User: The target is bacterial sulfite reductase: METAELQDKIFAFVQAAKGKKKLKEKDIINGMSAETGIDKDVVKKAMRGMIDVGRLMYSYGGGASSVEIPSEEYLREKGLIK

The starting antibody Fv, numbered sequentially along each chain: VH: QVQLQESGPGLVKPSETLSLTCTVSGFSDSGPIRHWVRQAPGKGLEWLGVILSPRQTEYNTPFTSRLTISVDTSKNQFSLKLSSVTAADTAVYYCARDNDDPIEHWGQGTLVTVSS VL: EIVLTQSPDFQSVTPKEKVTITCRASQSIGNSLHWYQQKPDQSPKLLIKHASTLESGIPSRFSGSGSGTDFTLTINSLEAEDAATYYCQQTYKLPLTFGQGTKLEIK

This is the structural model for those sequences.
Amino acid sequence: METAELQDKIFAFVQAAKGKKKLKEKDIINGMSAETGIDKDVVKKAMRGMIDVGRLMYSYGGGASSVEIPSEEYLREKGLIK
Amino acid sequence: QVQLQESGPGLVKPSETLSLTCTVSGFSDSGPIRHWVRQAPGKGLEWLGVILSPRQTEYNTPFTSRLTISVDTSKNQFSLKLSSVTAADTAVYYCARDNDDPIEHWGQGTLVTVSS
Amino acid sequence: EIVLTQSPDFQSVTPKEKVTITCRASQSIGNSLHWYQQKPDQSPKLLIKHASTLESGIPSRFSGSGSGTDFTLTINSLEAEDAATYYCQQTYKLPLTFGQGTKLEIK
Repeated sequence: METAELQDKIFAFVQAAKGKKKLKEKDIINGMSAETGIDKDVVKKAMRGMIDVGRLMYSYGGGASSVEIPSEEYLREKGLIK
Repeated sequence: QVQLQESGPGLVKPSETLSLTCTVSGFSDSGPIRHWVRQAPGKGLEWLGVILSPRQTEYNTPFTSRLTISVDTSKNQFSLKLSSVTAADTAVYYCARDNDDPIEHWGQGTLVTVSS
Repeated sequence: EIVLTQSPDFQSVTPKEKVTITCRASQSIGNSLHWYQQKPDQSPKLLIKHASTLESGIPSRFSGSGSGTDFTLTINSLEAEDAATYYCQQTYKLPLTFGQGTKLEIK
């Protein structure tokens, strides 16, 4: 599976949990590895690549760290989009 | 088992930049949440900042103009630079990591003395 | 910024007695309050996470309670090795903050 295809699946996995469950990094790695059969280290690298470019982000608040889809407001504030 | 080790100069002259590196080792790689905390002699713990990803840093308010935290994910390392230091910056500096919101893994700490 | 105020600052205690240390937050932080022990020349050690959850490997004489703004660390039968400084810490909101510390000495 190509990295871009895997990243689209990771995005969909995170999007499906939005508003329902806070996802830790391990939840995504384990869930995507189980769903796709892809090695956990490969999933982790793909996911962290998405965070590096701002497609996903770590969130820290309410007593937990999580991986989320960033809002447009956050991305503009950080200069990642217009 | 995760281990953290601080490294860098133990003596820094006033007005110069304090620079430290934290190396993370063990069976698991670095967690996403990497902190720097310091403790002046005889004083309490002071949170300096966190790096969540190469692009996501948050600094404690007093340090926003002087502090830079960065990460080298290829080497499992993250770094601290504190510019324009004074004697008030003399402290034991800890690197730390968490995966579950409370800081669980601490380095041994390294004393940095700011003196002429 | 969320301020954590510990009480007392210092306590001298006889072995086998019960010790209670309090931490009050300047606003509600749910259960996002954690307790650390620090012995001289050592790194802090996590004792209690999320107000009441005992960290693995920590003796059962340690316990934590509370939520919202008022939190308590209890040592039910103090041992000599418990002489240390204790800090509360919140992770509800950045910047992360610590209480000022409570130093326990053994008589």

Model: All structures and binding effects here are predictions rather than measurements, and they may be mistaken.

User: Should heavy-chain P32L and P54E with light-chain T91V and Y92L be considered a gain-of-binding variant?

Model: No, predicted binding is about the same, so the starting design remains the baseline. Heavy-chain L32 loses the proline's contact with target Y58, and heavy-chain E54 puts a negative charge near target D52. Light-chain V91 trades contact with target Y60 for packing and a backbone hydrogen bond at G63, while light-chain L92 keeps the backbone bond to target G62. Gains and losses may cancel.

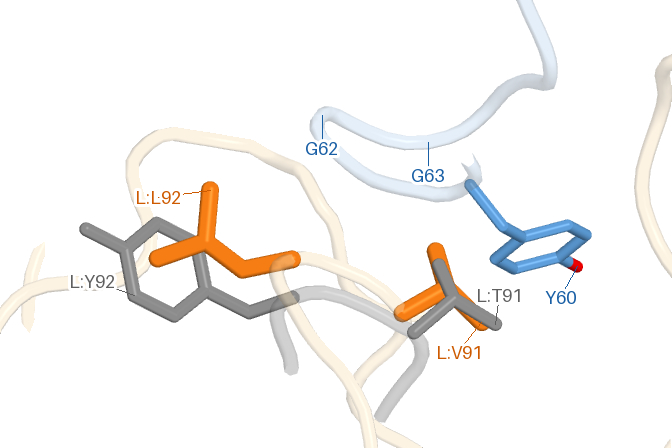
Light-chain T91V and Y92L, with old side chains in gray, new ones in orange, and target Y60, G62 and G63 in blue. Here and below, any dashes link polar atoms that lie close in one sampled model; some don't hold up in repeat predictions, and the text doesn't count them.

User: Assuming a variant with heavy-chain S30D and D101E were built, would it beat the baseline?

Model: Most likely, yes, according to the predictions, and both substitutions carry forward. Heavy-chain D101 hydrogen-bonds to the backbone of target A64, whereas the longer glutamate also reaches the backbones of G61 and G63. Glycines leave their backbone accessible, which may suit a carboxylate. Heavy-chain D30 gives up a backbone bond to target R48 and only grazes K26. Heavy-chain L52 and D98 also gain contact with target Y60. Neither substitution can be credited alone.

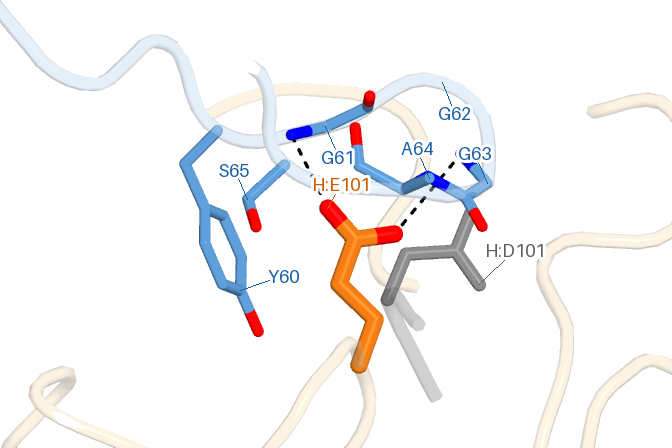
Heavy-chain D101E beside the target stretch from Y60 to S65.

User: Suppose heavy-chain I33F and P102H and light-chain T91N were introduced. What would happen to binding?

Model: It is predicted to improve, and all three join the baseline. Heavy-chain I33 touches only target Y60, while phenylalanine spans Y58, Y60 and S65, plausibly because a broad ring fits this aromatic surface. Light-chain N91 exchanges threonine's packing against target Y60 for a hydrogen bond from its own backbone, and its other backbone bond moves from target G62 to G63. Heavy-chain H102 makes no lasting contact.

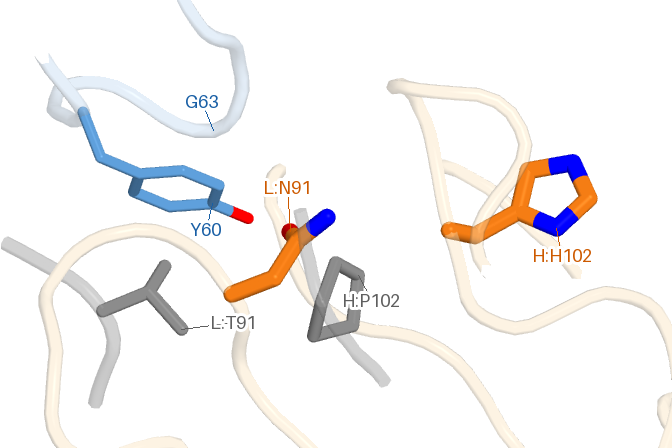
Light-chain T91N and heavy-chain P102H with target Y60 and G63.

User: Are heavy-chain R34K, E58D and D100G with light-chain S32A likely to strengthen binding?

Model: Yes, that is the prediction, and this variant becomes the baseline. Heavy-chain G100 bonds to target S65 through its backbone, where aspartate uses its side chain. Glycine's flexibility may let the loop settle differently, since heavy-chain D98 now bonds to and rests against target Y60, and heavy-chain E101 forms a salt bridge with target K24. The other three positions have little or no target contact, though indirect effects are possible.

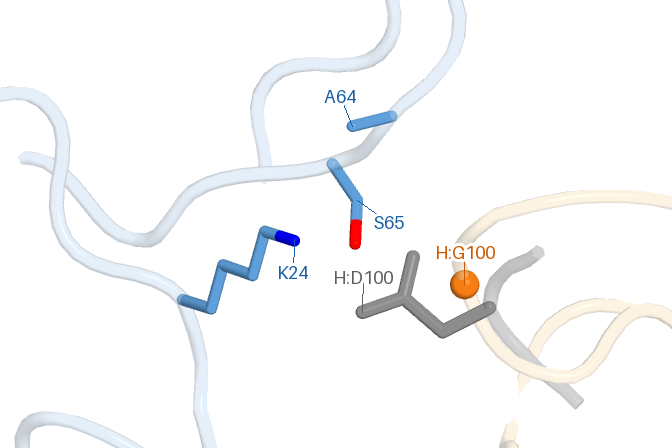
Heavy-chain D100G with target K24, A64 and S65.

User: Quick question: do heavy-chain F33I and E101Y make the antibody bind better?

Model: No, it is predicted to bind worse, so the baseline stays. Heavy-chain I33 keeps target Y60 but loses Y58 and S65. Heavy-chain Y101 lies against target K24 without the charge for a salt bridge. Either loss could contribute.

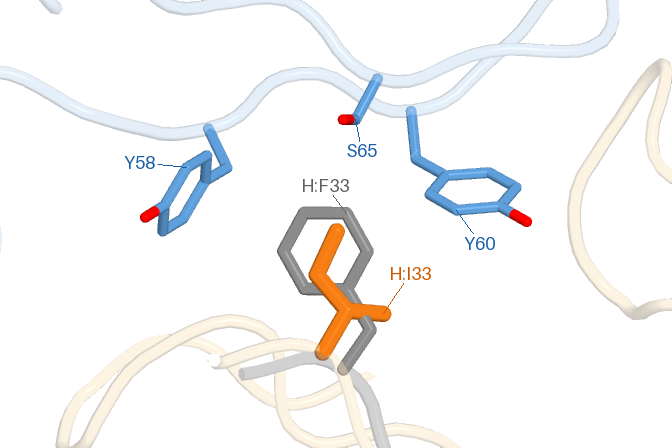
Heavy-chain F33I with target Y58, Y60 and S65.

User: Should heavy-chain H35M, Q56V and D98M count as a gain-of-binding variant?

Model: No, predicted binding falls sharply, and the set is dropped. Heavy-chain Q56 lies against target M57 and Y58 and hydrogen-bonds to the Y58 backbone. Valine's short, nonpolar side chain cannot make that bond and touches target K78 instead. Heavy-chain M98 keeps contact with target Y60 but loses the hydrogen bond, and heavy-chain M35 loses a faint contact there. Removing two polar anchors may explain the drop.

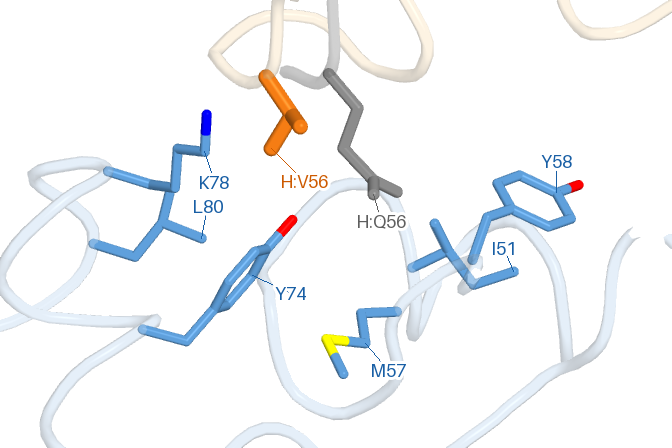
Heavy-chain Q56V with target residues including M57, Y58 and K78.

User: If heavy-chain G100E and E101D were built with light-chain N91T, would that beat the baseline?

Model: Probably not; they are predicted to be about even, and the baseline holds. Heavy-chain E100 keeps one of two bonds to target S65, and heavy-chain D101 swaps the salt bridge with target K24 for contact with A64. Light-chain N91, which in this baseline bonds to target Y60 and G63, becomes a threonine that simply rests on Y60. The contacts do not explain why these losses cost so little.

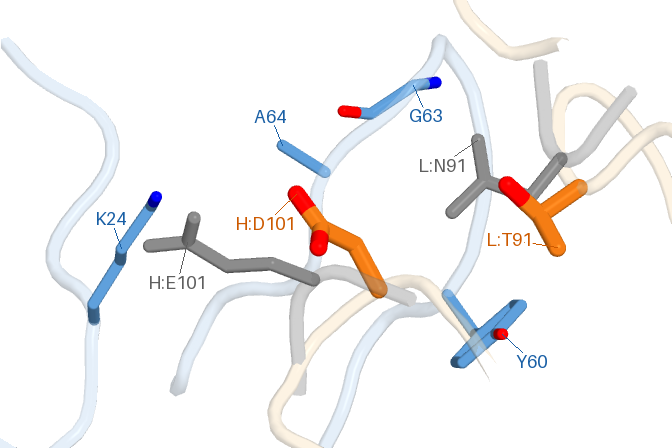
Light-chain N91T and heavy-chain E101D with target K24, Y60, G63 and A64.

User: Suppose heavy-chain L52Y and H102Y were introduced. How would binding respond?

Model: It is expected to weaken, so neither is kept. Heavy-chain Y52 touches target Y58 and Y60 just as leucine does, and heavy-chain Y102 only brushes Y60. Meanwhile, heavy-chain S53 and R55 lose contact with target Y58 and V53 respectively, and light-chain H50 loses its bond to target G63. The added bulk may displace neighbors while offering little in return.

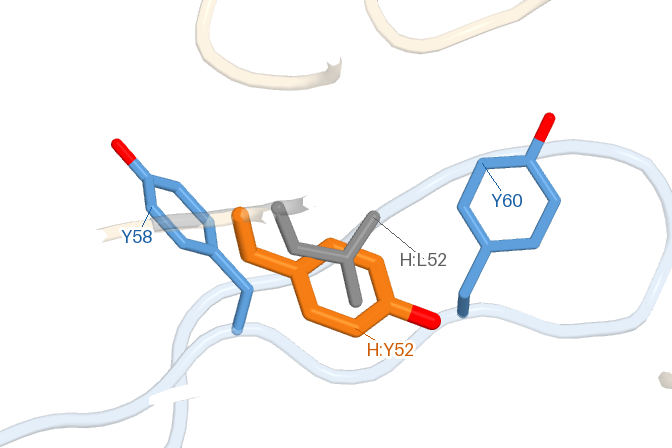
Heavy-chain L52Y with target Y58 and Y60.

User: Is heavy-chain D30Q with light-chain N91T and L94V likely to strengthen binding?

Model: No, modelled binding weakens, and the baseline is unchanged. In this baseline heavy-chain D30 forms a salt bridge with target K44, which neutral glutamine cannot keep. Light-chain T91 and V94 both barely reach target Y60. Since N91T also appears in a neutral trial, the lost charge or the shortened leucine seems the likelier cause.

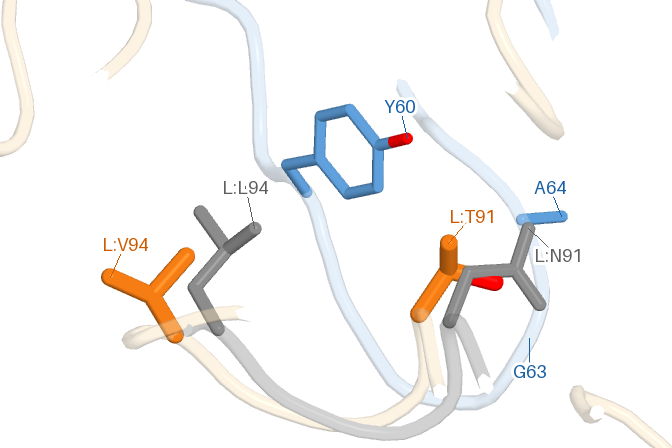
Light-chain N91T and L94V with target Y60, G63 and A64.

User: Briefly, do heavy-chain Q56F and light-chain A32Q improve binding?

Model: No, computed binding is far worse, and both are discarded. Heavy-chain F56 touches target G54, M57, Y74, L75 and L80, but gives up glutamine's packing and hydrogen bond at Y58. Light-chain Q32 settles against target G63, while light-chain H50 loses its bond there. Broader nonpolar contact apparently cannot replace the hydrogen bond to the target's strand, although the trial does not separate the two substitutions.

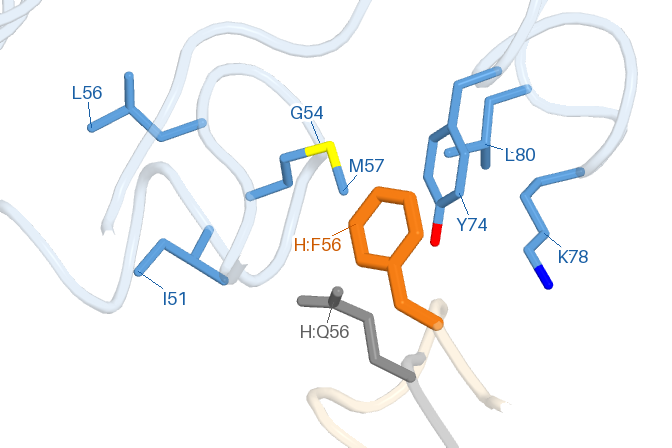
Heavy-chain Q56F with target residues including G54, M57, Y74 and L80.

User: Should heavy-chain D30E, F33I, L52Y and R55K be considered a gain-of-binding variant?

Model: No, it is predicted to lose binding and is not adopted. Heavy-chain E30 keeps its charge yet loses the salt bridge to target K44, suggesting that length matters too. Heavy-chain I33 only skims target Y60 and S65, and heavy-chain Y52 finds no new partners. Heavy-chain K55 touches target L80 in place of arginine's bond to the D52 backbone and contact with V53.

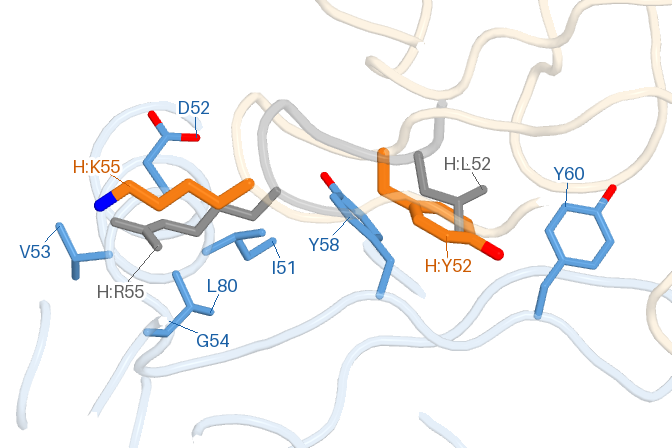
Heavy-chain R55K and L52Y with target residues including D52, V53, Y58, Y60 and L80.

User: Assuming a variant with heavy-chain D30P and light-chain Y92K were built, would it outdo the baseline?

Model: Probably not; its predicted binding falls short, so it is set aside. Heavy-chain P30 loses the salt bridge to target K44. Light-chain K92 keeps the backbone bond to target G62 but lacks tyrosine's packing. Light-chain Y92L loses that same packing in a neutral trial, which points tentatively to the proline.

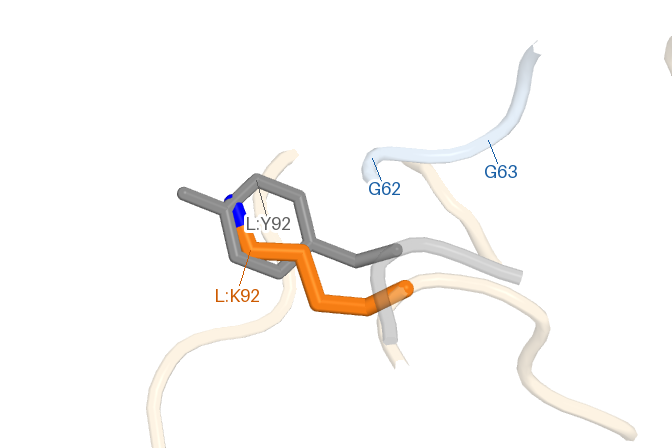
Light-chain Y92K with target G62 and G63.

User: What would happen to binding if light-chain N91Q and Y92H were introduced?

Model: It would probably weaken, by the prediction, so the baseline stands. Light-chain Q91 still bonds to target Y60 but leaves G63, while light-chain H92 bonds through its backbone to both G62 and G63. Heavy-chain D98 loses its hold on target Y60, and heavy-chain G100 loses a bond to target S65. The longer glutamine may disturb how the two chains share this site.

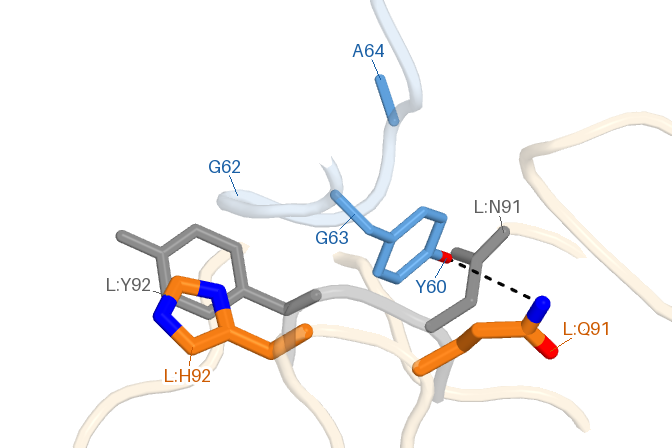
Light-chain N91Q and Y92H with target Y60, G62, G63 and A64.

User: Are heavy-chain L52Q, R55L and Q56V likely to strengthen binding?

Model: No, they are expected to weaken it, and none carries forward. Heavy-chain Q52 keeps target Y58 but loses Y60. Heavy-chain L55 and V56 touch target L80 and K78 respectively, forfeiting the hydrogen bonds to the backbones of target D52 and Y58. This again suggests that the loop needs long polar side chains to reach the target's backbone.

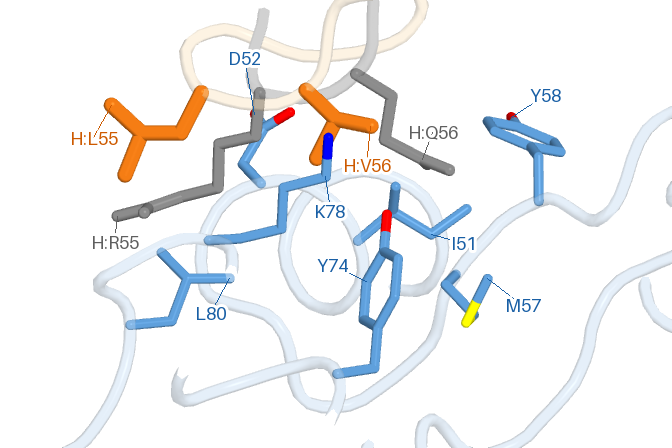
Heavy-chain R55L and Q56V with target residues including D52, Y58, K78 and L80.

User: Quick question: do heavy-chain P54A and D98E with light-chain H50P and Y92R make it bind better?

Model: No, predicted binding stays about the same, and the baseline is retained. Heavy-chain A54 keeps contact with target D52 and adds a backbone bond, while heavy-chain E98 preserves the packing and hydrogen bond at target Y60. Light-chain P50 loses the bond to target G63, and light-chain R92 only grazes G61 and G62. Bonds to target S65 and K24 also disappear, perhaps offset by new contacts at Y60, G62 and G63.

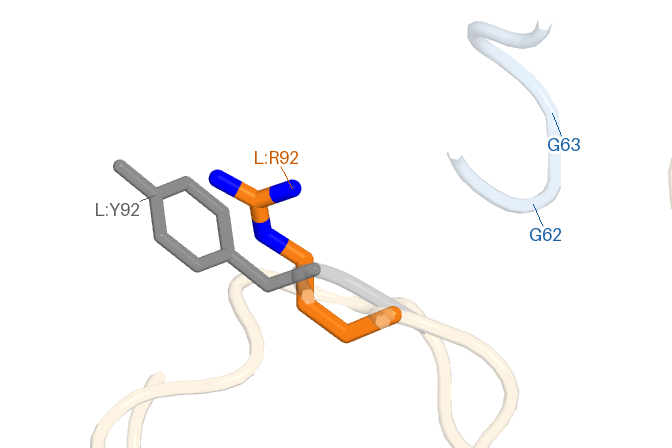
Light-chain Y92R with target G62 and G63.

User: Which design is best overall?

Model: The baseline from the fourth trial, which is predicted to bind far better than the start and has a confidently modelled interface. It carries heavy-chain S30D, I33F, R34K, E58D, D100G, D101E and P102H, plus light-chain S32A and T91N.

Its sequence is: VH: QVQLQESGPGLVKPSETLSLTCTVSGFSDDGPFKHWVRQAPGKGLEWLGVILSPRQTDYNTPFTSRLTISVDTSKNQFSLKLSSVTAADTAVYYCARDNGEHIEHWGQGTLVTVSS VL: EIVLTQSPDFQSVTPKEKVTITCRASQSIGNALHWYQQKPDQSPKLLIKHASTLESGIPSRFSGSGSGTDFTLTINSLEAEDAATYYCQQNYKLPLTFGQGTKLEIK

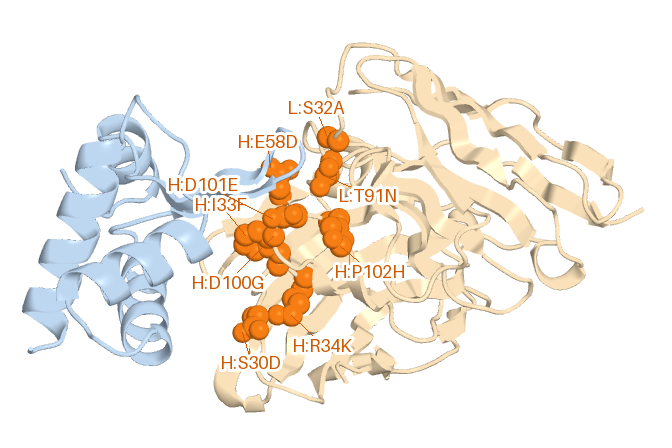
The whole final complex, with the target in pale blue, the antibody in pale orange, and side chains that differ from the start as orange spheres.

User: What does this target want from a binder?

Model: The predictions favor covering target Y58 and Y60 while hydrogen-bonding to the nearby backbone. Every trial combines substitutions, so preferences at single positions are inferences.

For covering the tyrosines, they favor an aromatic ring at heavy-chain 33 and leucines at heavy-chain 52 and light-chain 94. The strongest polar candidate is heavy-chain Q56, which reaches the backbone of target Y58 and is replaced in both of the largest losses. They also favor heavy-chain R55 for the backbone of target D52, a short acid at heavy-chain 30 for target K44, and either acid at heavy-chain 98 for target Y60.

Heavy-chain G100 and E101 and light-chain N91 arrive with predicted gains, yet can be exchanged together at little cost. Heavy-chain 54 and light-chain 92 also vary in neutral trials.

The changes to avoid, going by the predictions, are nonpolar residues at heavy-chain 55, 56 or 98, a smaller side chain at heavy-chain 33, tyrosine or glutamine at heavy-chain 52, and loss of the aspartate at heavy-chain 30.